Client: The target is a lipocalin-like protein from Chryseobacterium: MKKILLLAVAAGFVFSSCKKDDDDQNLIIGTWKVNKFSYKYGNGSSETEIPDECAAKSTIVFKEDGALISNDYYKTGGNCVSDNDMGTYSYNESGKTLAMNLEDNTINFKVLNLTNSELALQGENDDYDGDGTNDEYIVYLKR

The starting binder is: MSAVEEARRLLERAARGERSGSKAEFREAIRILVESEVPLPERRRFGFLLRRSGLAGPPIAAYFYYRKLIQ

Predicted complex (target, then binder):
């Protein structure tokens, strides 16, 4: 099922804002597709997870005004279904942090990489596998 | 069956890729486990399984469910 993506451009004009100090913030704006995830466990082992064909369609949209759109695809009963949600974000280029507010929850990511085509977000360290040591979780996005 | 047991079963089915609950039901199950003070190790296991399955939801959404479970 295809979502109708409304590309609304403000009835204004091309950009007159001068946010020169926020070059990385400018790069984050746009639509990013989910690429892969990685987990690095405290015992030294690691794991990479490739999304299935439905989940790989999932995107996160960062808009100039601080709005965030999550377009989620997943498989149910052999079919791809979609869902979306809206929230806000705050990107601190100098601190390399990204806060995302979705579903009444705020999650902080560390921005490990941001280029024109790649975005890597590290989730908060935690003991994901319950072995008593903190692990790393990284979401890789592409465009 | 208790509310905690119902929440566990919903999350166990989702962790196996049986997405039978609504978004609201998943949120309620998570709230119940946290508010009932289910021990953190169990909540982490559910979060890990849901996050890893990919079938319980999109990867980003699964991560948000995980963060709610371990709060």
């Amino acid at each position: 099922m295809k979502k109708i993506l409304l590309l609304a451009v403000a009835a204004g004009f091309v950009f007159s804002s001068c946010k020169k100090d926020d070059d990385d913030q400018n790069l984050i704006i746009g639509t990013w597709k989910v690429n892969k995830f990685s987990y690095k466990y405290g015992n030294g082992s690691s794991e990479t997870e490739i999304p299935d064909e439905c989940a790989a369609k999932s995107t996160i949209v960062f808009k100039e005004d601080g709005a965030l759109i999550s377009n989620d695809y997943y498989k149910t009963g052999g079919n791809c279904v979609s869902d979306n949600d809206m929230g806000t974000y705050s990107y601190n280029e100098s601190g390399k942090t990204l806060a995302m507010n979705l579903e009444d929850n705020t999650i902080n990511f560390k921005v490990l990489n941001l280029t024109n085509s790649e975005l890597a977000l590290q989730g908060e360290n935690d003991d994901y596998d319950g072995d008593g040591t903190n692990d790393e979780y990284i979401v890789y996005l592409k465009r | 069956m208790s509310a905690v047991e119902e929440a566990r079963r919903l999350l166990e089915r989702a962790a196996r890729g049986e997405r039978s609950g609504s978004k609201a039901e998943f949120r309620e199950a998570i709230r119940i486990l946290v508010e009932s003070e289910v021990p953190l190790p169990e909540r982490r296991r559910f979060g890990f399984l849901l996050r890893r399955s990919g079938l319980a939801g999109p990867p980003i959404a699964a991560y948000f469910y995980y963060r709610k479970l371990i709060q």

Consultant: All structures and binding effects here are computed predictions, not experimental findings.

Client: After swapping the binder's proline 59 to alanine, phenylalanine 64 to arginine and isoleucine 70 to methionine, all in helix 4, how does binding compare?

Consultant: The start has no reliable placement, so its contacts are unknown. This variant is predicted to bind worse, and doesn't settle either.

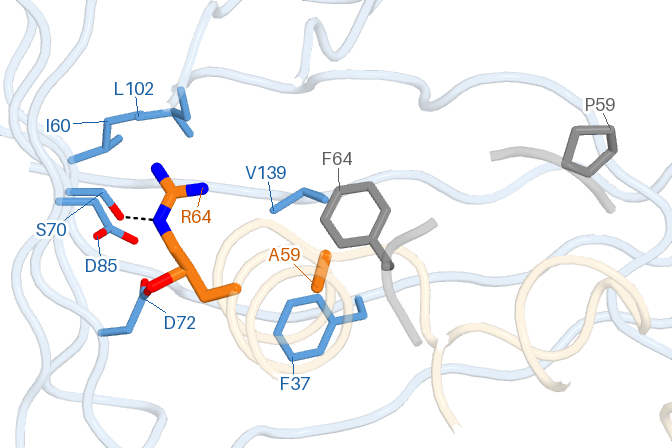
Phenylalanine 64 to arginine and proline 59 to alanine, overlaid near target Phe37 and Asp85, with old side chains gray, new ones orange and target residues blue. In every panel, a dashed line is a polar contact in that particular model; the text counts only contacts that most of the models share.

Client: Does binding rise with arginine 44 to methionine in helix 3, loop leucine 55 to tyrosine and isoleucine 60 to valine in helix 4?

Consultant: No, predicted binding falls, with no dependable contacts to explain why.

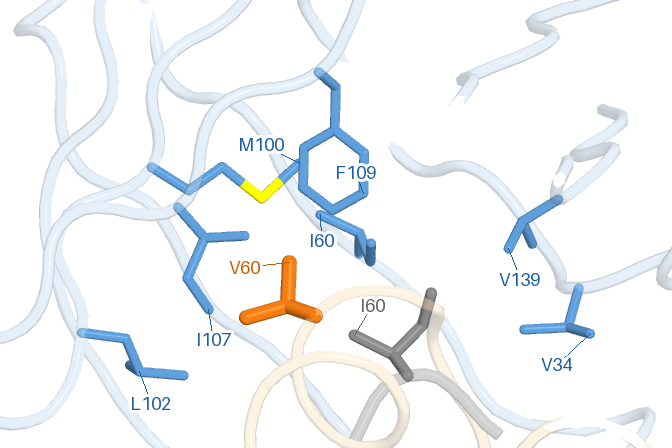
Isoleucine 60 to valine, near target Ile60 and Val139.

Client: Do loop proline 58 to glutamate and helix 4's isoleucine 60 to aspartate and arginine 67 to methionine weaken the interaction?

Consultant: Yes, the modelled interaction weakens. Placement remains uncertain, though added negative charge may suit this acidic target poorly.

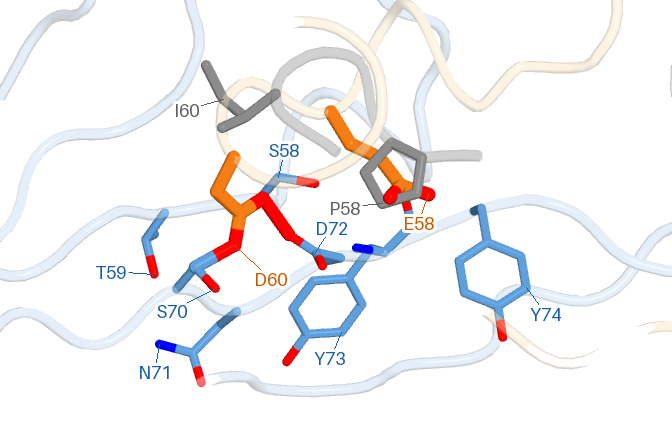
Isoleucine 60 to aspartate and proline 58 to glutamate, near target Ser58 and Asp72.

Client: Do arginine 44 to threonine, loop arginine 52 to lysine and helix 4's tyrosine 63 to glycine leave binding intact?

Consultant: No, they impair predicted binding, again without a clear pose. Glycine might loosen the helix. The start stays.

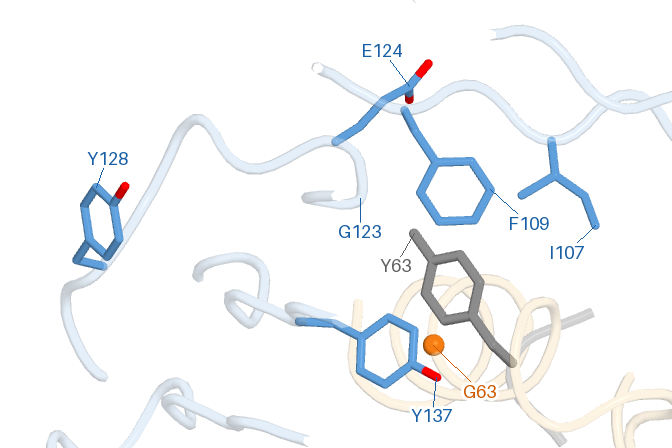
Tyrosine 63 to glycine, near target Ile107, Phe109 and Tyr128.

Client: Any benefit from serine 20 to proline, in a loop?

Consultant: Yes, a predicted benefit, making this the best design so far. The binder now adopts a definite pose. Pro20 makes no consistent target contact, so it may act by stiffening the loop.

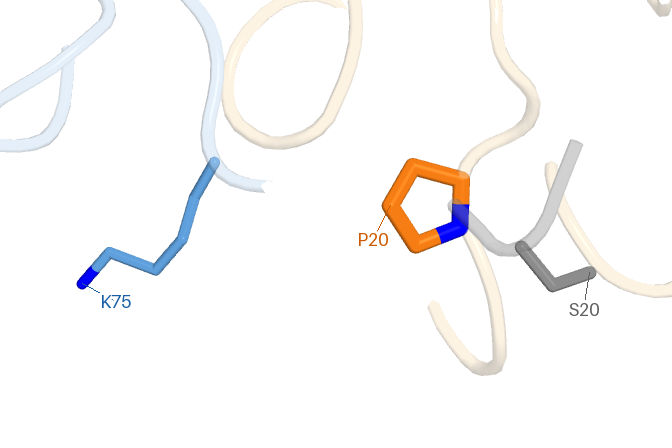
Serine 20 to proline, overlaid near target Lys75.

Client: How does binding compare after arginine 27 to isoleucine in helix 2, arginine 67 to lysine and isoleucine 70 to lysine?

Consultant: Arg27 and Arg67 form salt bridges with target Glu103 and Glu124 respectively; Ile70 grazes Asp126. Predicted binding is far worse than for the best design so far. The pose becomes uncertain, perhaps because those bridges anchor it.

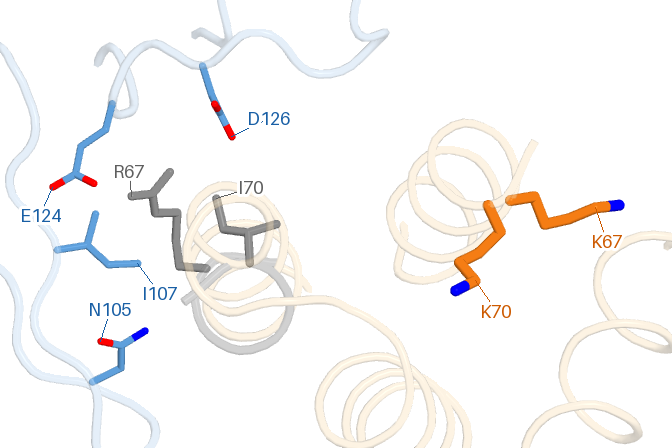
Arginine 67 to lysine and isoleucine 70 to lysine, overlaid near target Glu124 and Asp126.

Client: Does binding rise with arginine 51 to methionine in helix 3, plus the loop swaps glycine 21 to alanine and glycine 57 to leucine?

Consultant: Arg51 lies against target Tyr39, Tyr128 and Tyr137; both glycines skim Tyr74. Predicted binding rises sharply, and all three swaps carry forward. Met51 keeps those tyrosines and adds a backbone hydrogen bond to Tyr39, while Ala21 and Leu57 contact little. An uncharged chain probably suits this aromatic patch, though no swap is isolated.

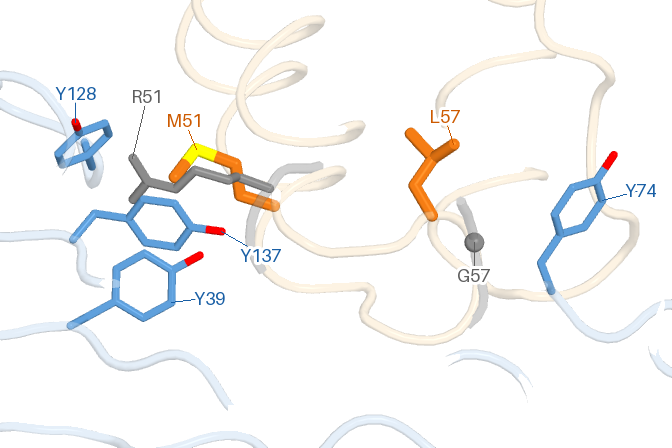
Arginine 51 to methionine and glycine 57 to leucine, with target Tyr39, Tyr74, Tyr128 and Tyr137.

Client: Do proline 20 to methionine, arginine 52 to glutamate and phenylalanine 64 to arginine weaken the interaction?

Consultant: Pro20 now touches target Thr76, Arg52 pairs with Glu47 and Glu49, and Phe64 rests against Met100, Leu102, Asn105 and Ile107. The modelled interaction is essentially unaffected. Arg64 gains bridges to target Asp85 and Glu103, possibly offsetting repulsion between binder Glu52 and target Glu47. The swaps aren't kept.

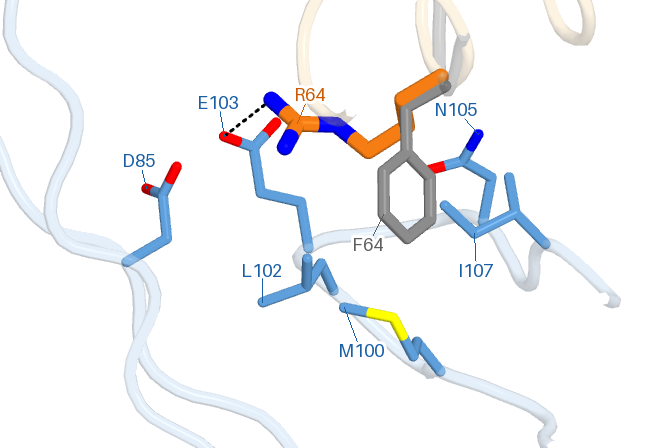
Phenylalanine 64 to arginine, near target Asp85, Leu102 and Glu103.

Client: Do loop serine 22 to glycine and helix 3's arginine 44 to asparagine and phenylalanine 48 to tryptophan leave binding intact?

Consultant: Ser22 brushes target Tyr74, Arg44 bridges to Asp126, and Phe48 nestles among Tyr39, Tyr41 and Tyr128. Predicted binding is badly impaired. No clear pose survives, perhaps through the lost charge or tryptophan's bulk.

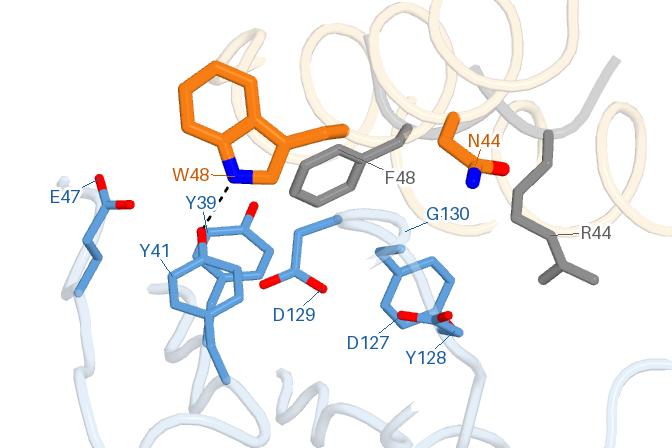
Phenylalanine 48 to tryptophan and arginine 44 to asparagine, near target Tyr39, Tyr41 and Asp127.

Client: Any benefit from arginine 27 to leucine, with tyrosine 66 to leucine and lysine 68 to histidine in helix 4?

Consultant: Arg27 pairs with target Asp85 and Glu103, Tyr66 hydrogen-bonds to Asp126, and Lys68 touches Asn105. The variant is a large predicted liability. It lacks a reliable placement, plausibly because leucines cannot replace those polar links.

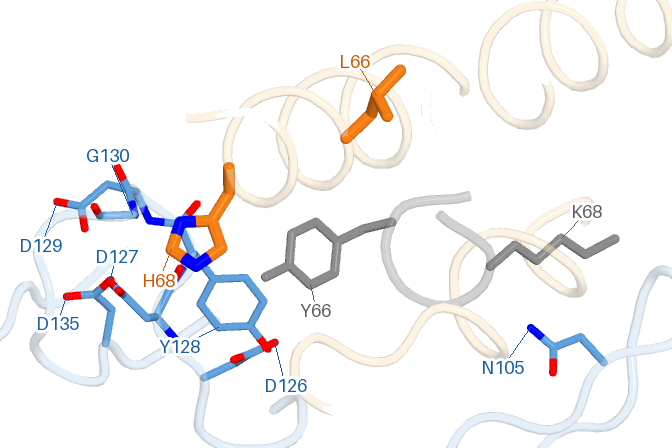
Lysine 68 to histidine and tyrosine 66 to leucine, overlaid near target Asn105 and Asp126.

Client: How does binding compare after lysine 23 to leucine in helix 2, plus alanine 61 to valine and phenylalanine 64 to alanine in helix 4?

Consultant: Lys23 bridges to target Asp72, which Ala61 grazes; Phe64 covers the patch around target Leu102. The variant is predicted to bind far better, becoming the best design so far. Leu23 meets target Tyr74 with a backbone hydrogen bond, Val61 presses against Asp72, and Ala64 forms a backbone hydrogen bond to Asn105. Together they may allow a closer fit.

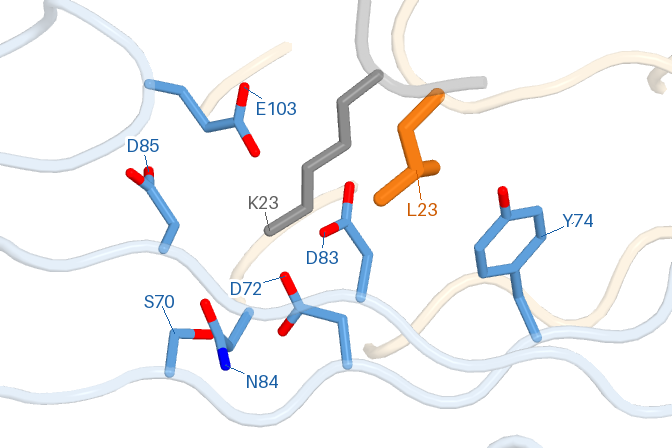
Lysine 23 to leucine, near target Asp72, Tyr74 and Asp83.

Client: Does binding rise with tyrosine 63 to leucine and arginine 67 to tryptophan?

Consultant: Tyr63 sits among target Ile107, Phe109 and Tyr137, hydrogen-bonding to Tyr128 and Glu124's backbone. Arg67 bridges to target Glu124 and Asp126. Predicted binding falls steeply. The pose becomes unreliable, probably because the replacements cannot reproduce that network.

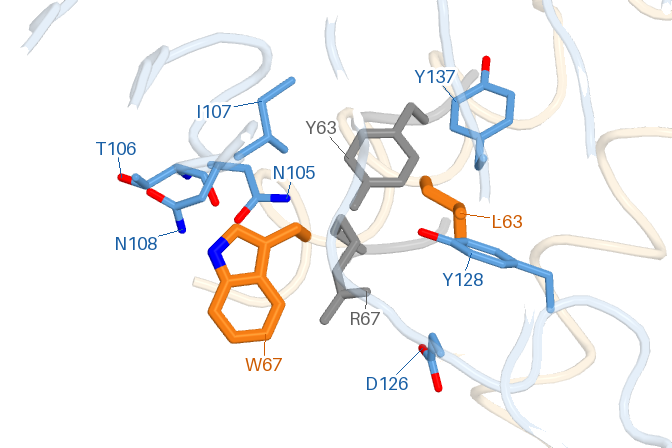
Tyrosine 63 to leucine and arginine 67 to tryptophan, overlaid near target Ile107, Asp126 and Tyr128.

Client: Do the loop swaps alanine 56 to valine and proline 58 to isoleucine weaken the interaction?

Consultant: Ala56 contacts target Asp52; Pro58 lies against target Ser58, Asp72 and Tyr73. The modelled interaction weakens greatly, leaving no settled pose. Larger side chains may crowd or reshape this loop.

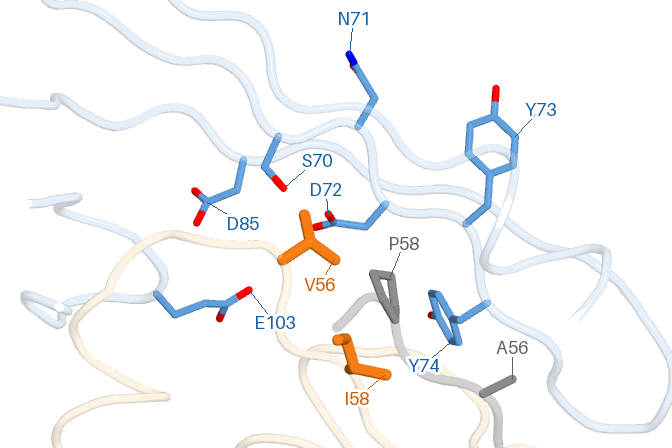
Proline 58 to isoleucine and alanine 56 to valine, overlaid near target Asp72 and Tyr73.

Client: Do alanine 56 to asparagine, tyrosine 63 to threonine and tyrosine 66 to leucine leave binding intact?

Consultant: Ala56 still meets target Asp52, and both tyrosines touch target Tyr128. Predicted binding is severely impaired, and placement is uncertain. Losing both rings and their hydrogen bonds is a plausible cause.

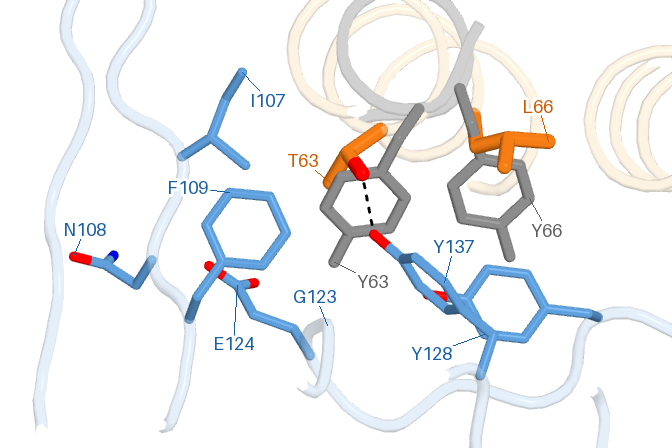
Tyrosine 63 to threonine and tyrosine 66 to leucine, near target Phe109, Glu124 and Tyr128.

Client: Any benefit from glutamate 37 to glycine and alanine 56 to glycine, both in loops?

Consultant: Glu37 has no lasting contact, while Ala56 leans on target Asp52. There is a predicted benefit, and both swaps stay. Gly56 only brushes the target, and binder Arg19 gains a salt bridge to Asp52, although Ala21 and Leu23 lose backbone hydrogen bonds. Trimming position 56 may let the loops resettle; shedding negative charge could also help.

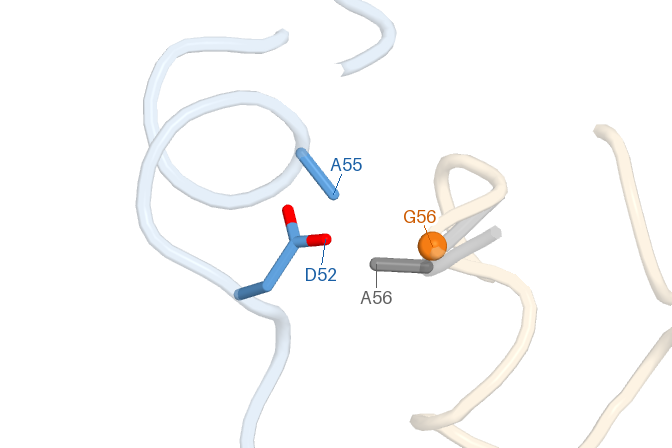
Alanine 56 to glycine, near target Asp52 and Ala55.

Client: How does binding compare after leucine 23 to arginine and leucine 57 to glycine?

Consultant: Both leucines now rest on target Tyr74. Predicted binding is far worse. Arg23 bridges to target Asp72, Asp83 and Glu103, but both positions leave Tyr74, and binder Arg19 loses its bridge and hydrogen bonds. The new charge pairs apparently cannot compensate.

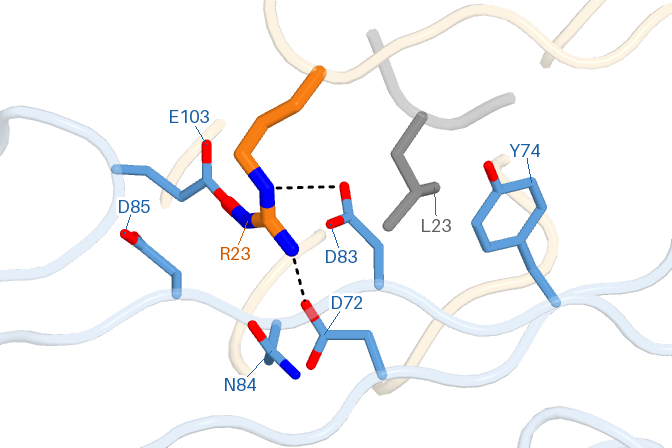
Leucine 23 to arginine, near target Asp72, Tyr74, Asp83 and Glu103.

Client: Which design comes out best overall?

Consultant: The variant that adds glycines 37 and 56, predicted to bind far better than the start: MSAVEEARRLLERAARGERPASLAEFREAIRILVESGVPLPERRRFGFLLMRSGLGLPPIVAYAYYRKLIQ

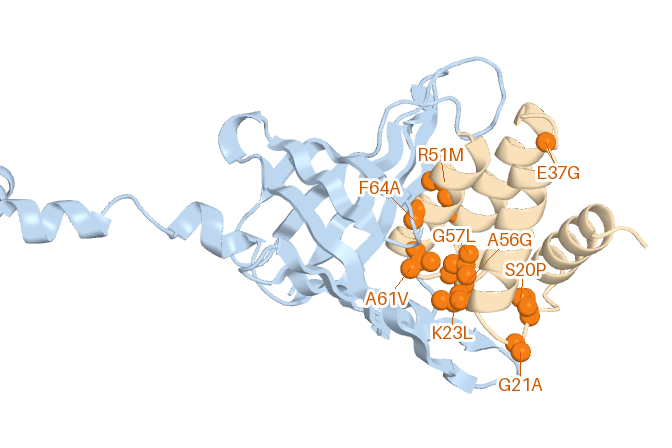
The final complex, target pale blue and binder pale orange, with side chains that differ from the start as orange spheres.

Client: What does this target want from a binder?

Consultant: The predictions favor a nonpolar and aromatic core: binder Phe48, Met51, Tyr63 and Tyr66 around target Tyr128, Pro59 and Ile60 against hydrophobic strand residues, and Leu23, Phe26 and Leu57 on target Tyr74. Around it, they favor binder arginines 19, 27, 44, 52 and 67 facing acidic residues, along with prolines at 20 and 58 and small residues at 56 and 64.

They disfavor replacing those tyrosines, stripping those arginines, enlarging position 56, or trading contact with target Tyr74 for extra salt bridges. Only Pro20 is tested alone, so the other preferences are inferences from contacts and grouped swaps.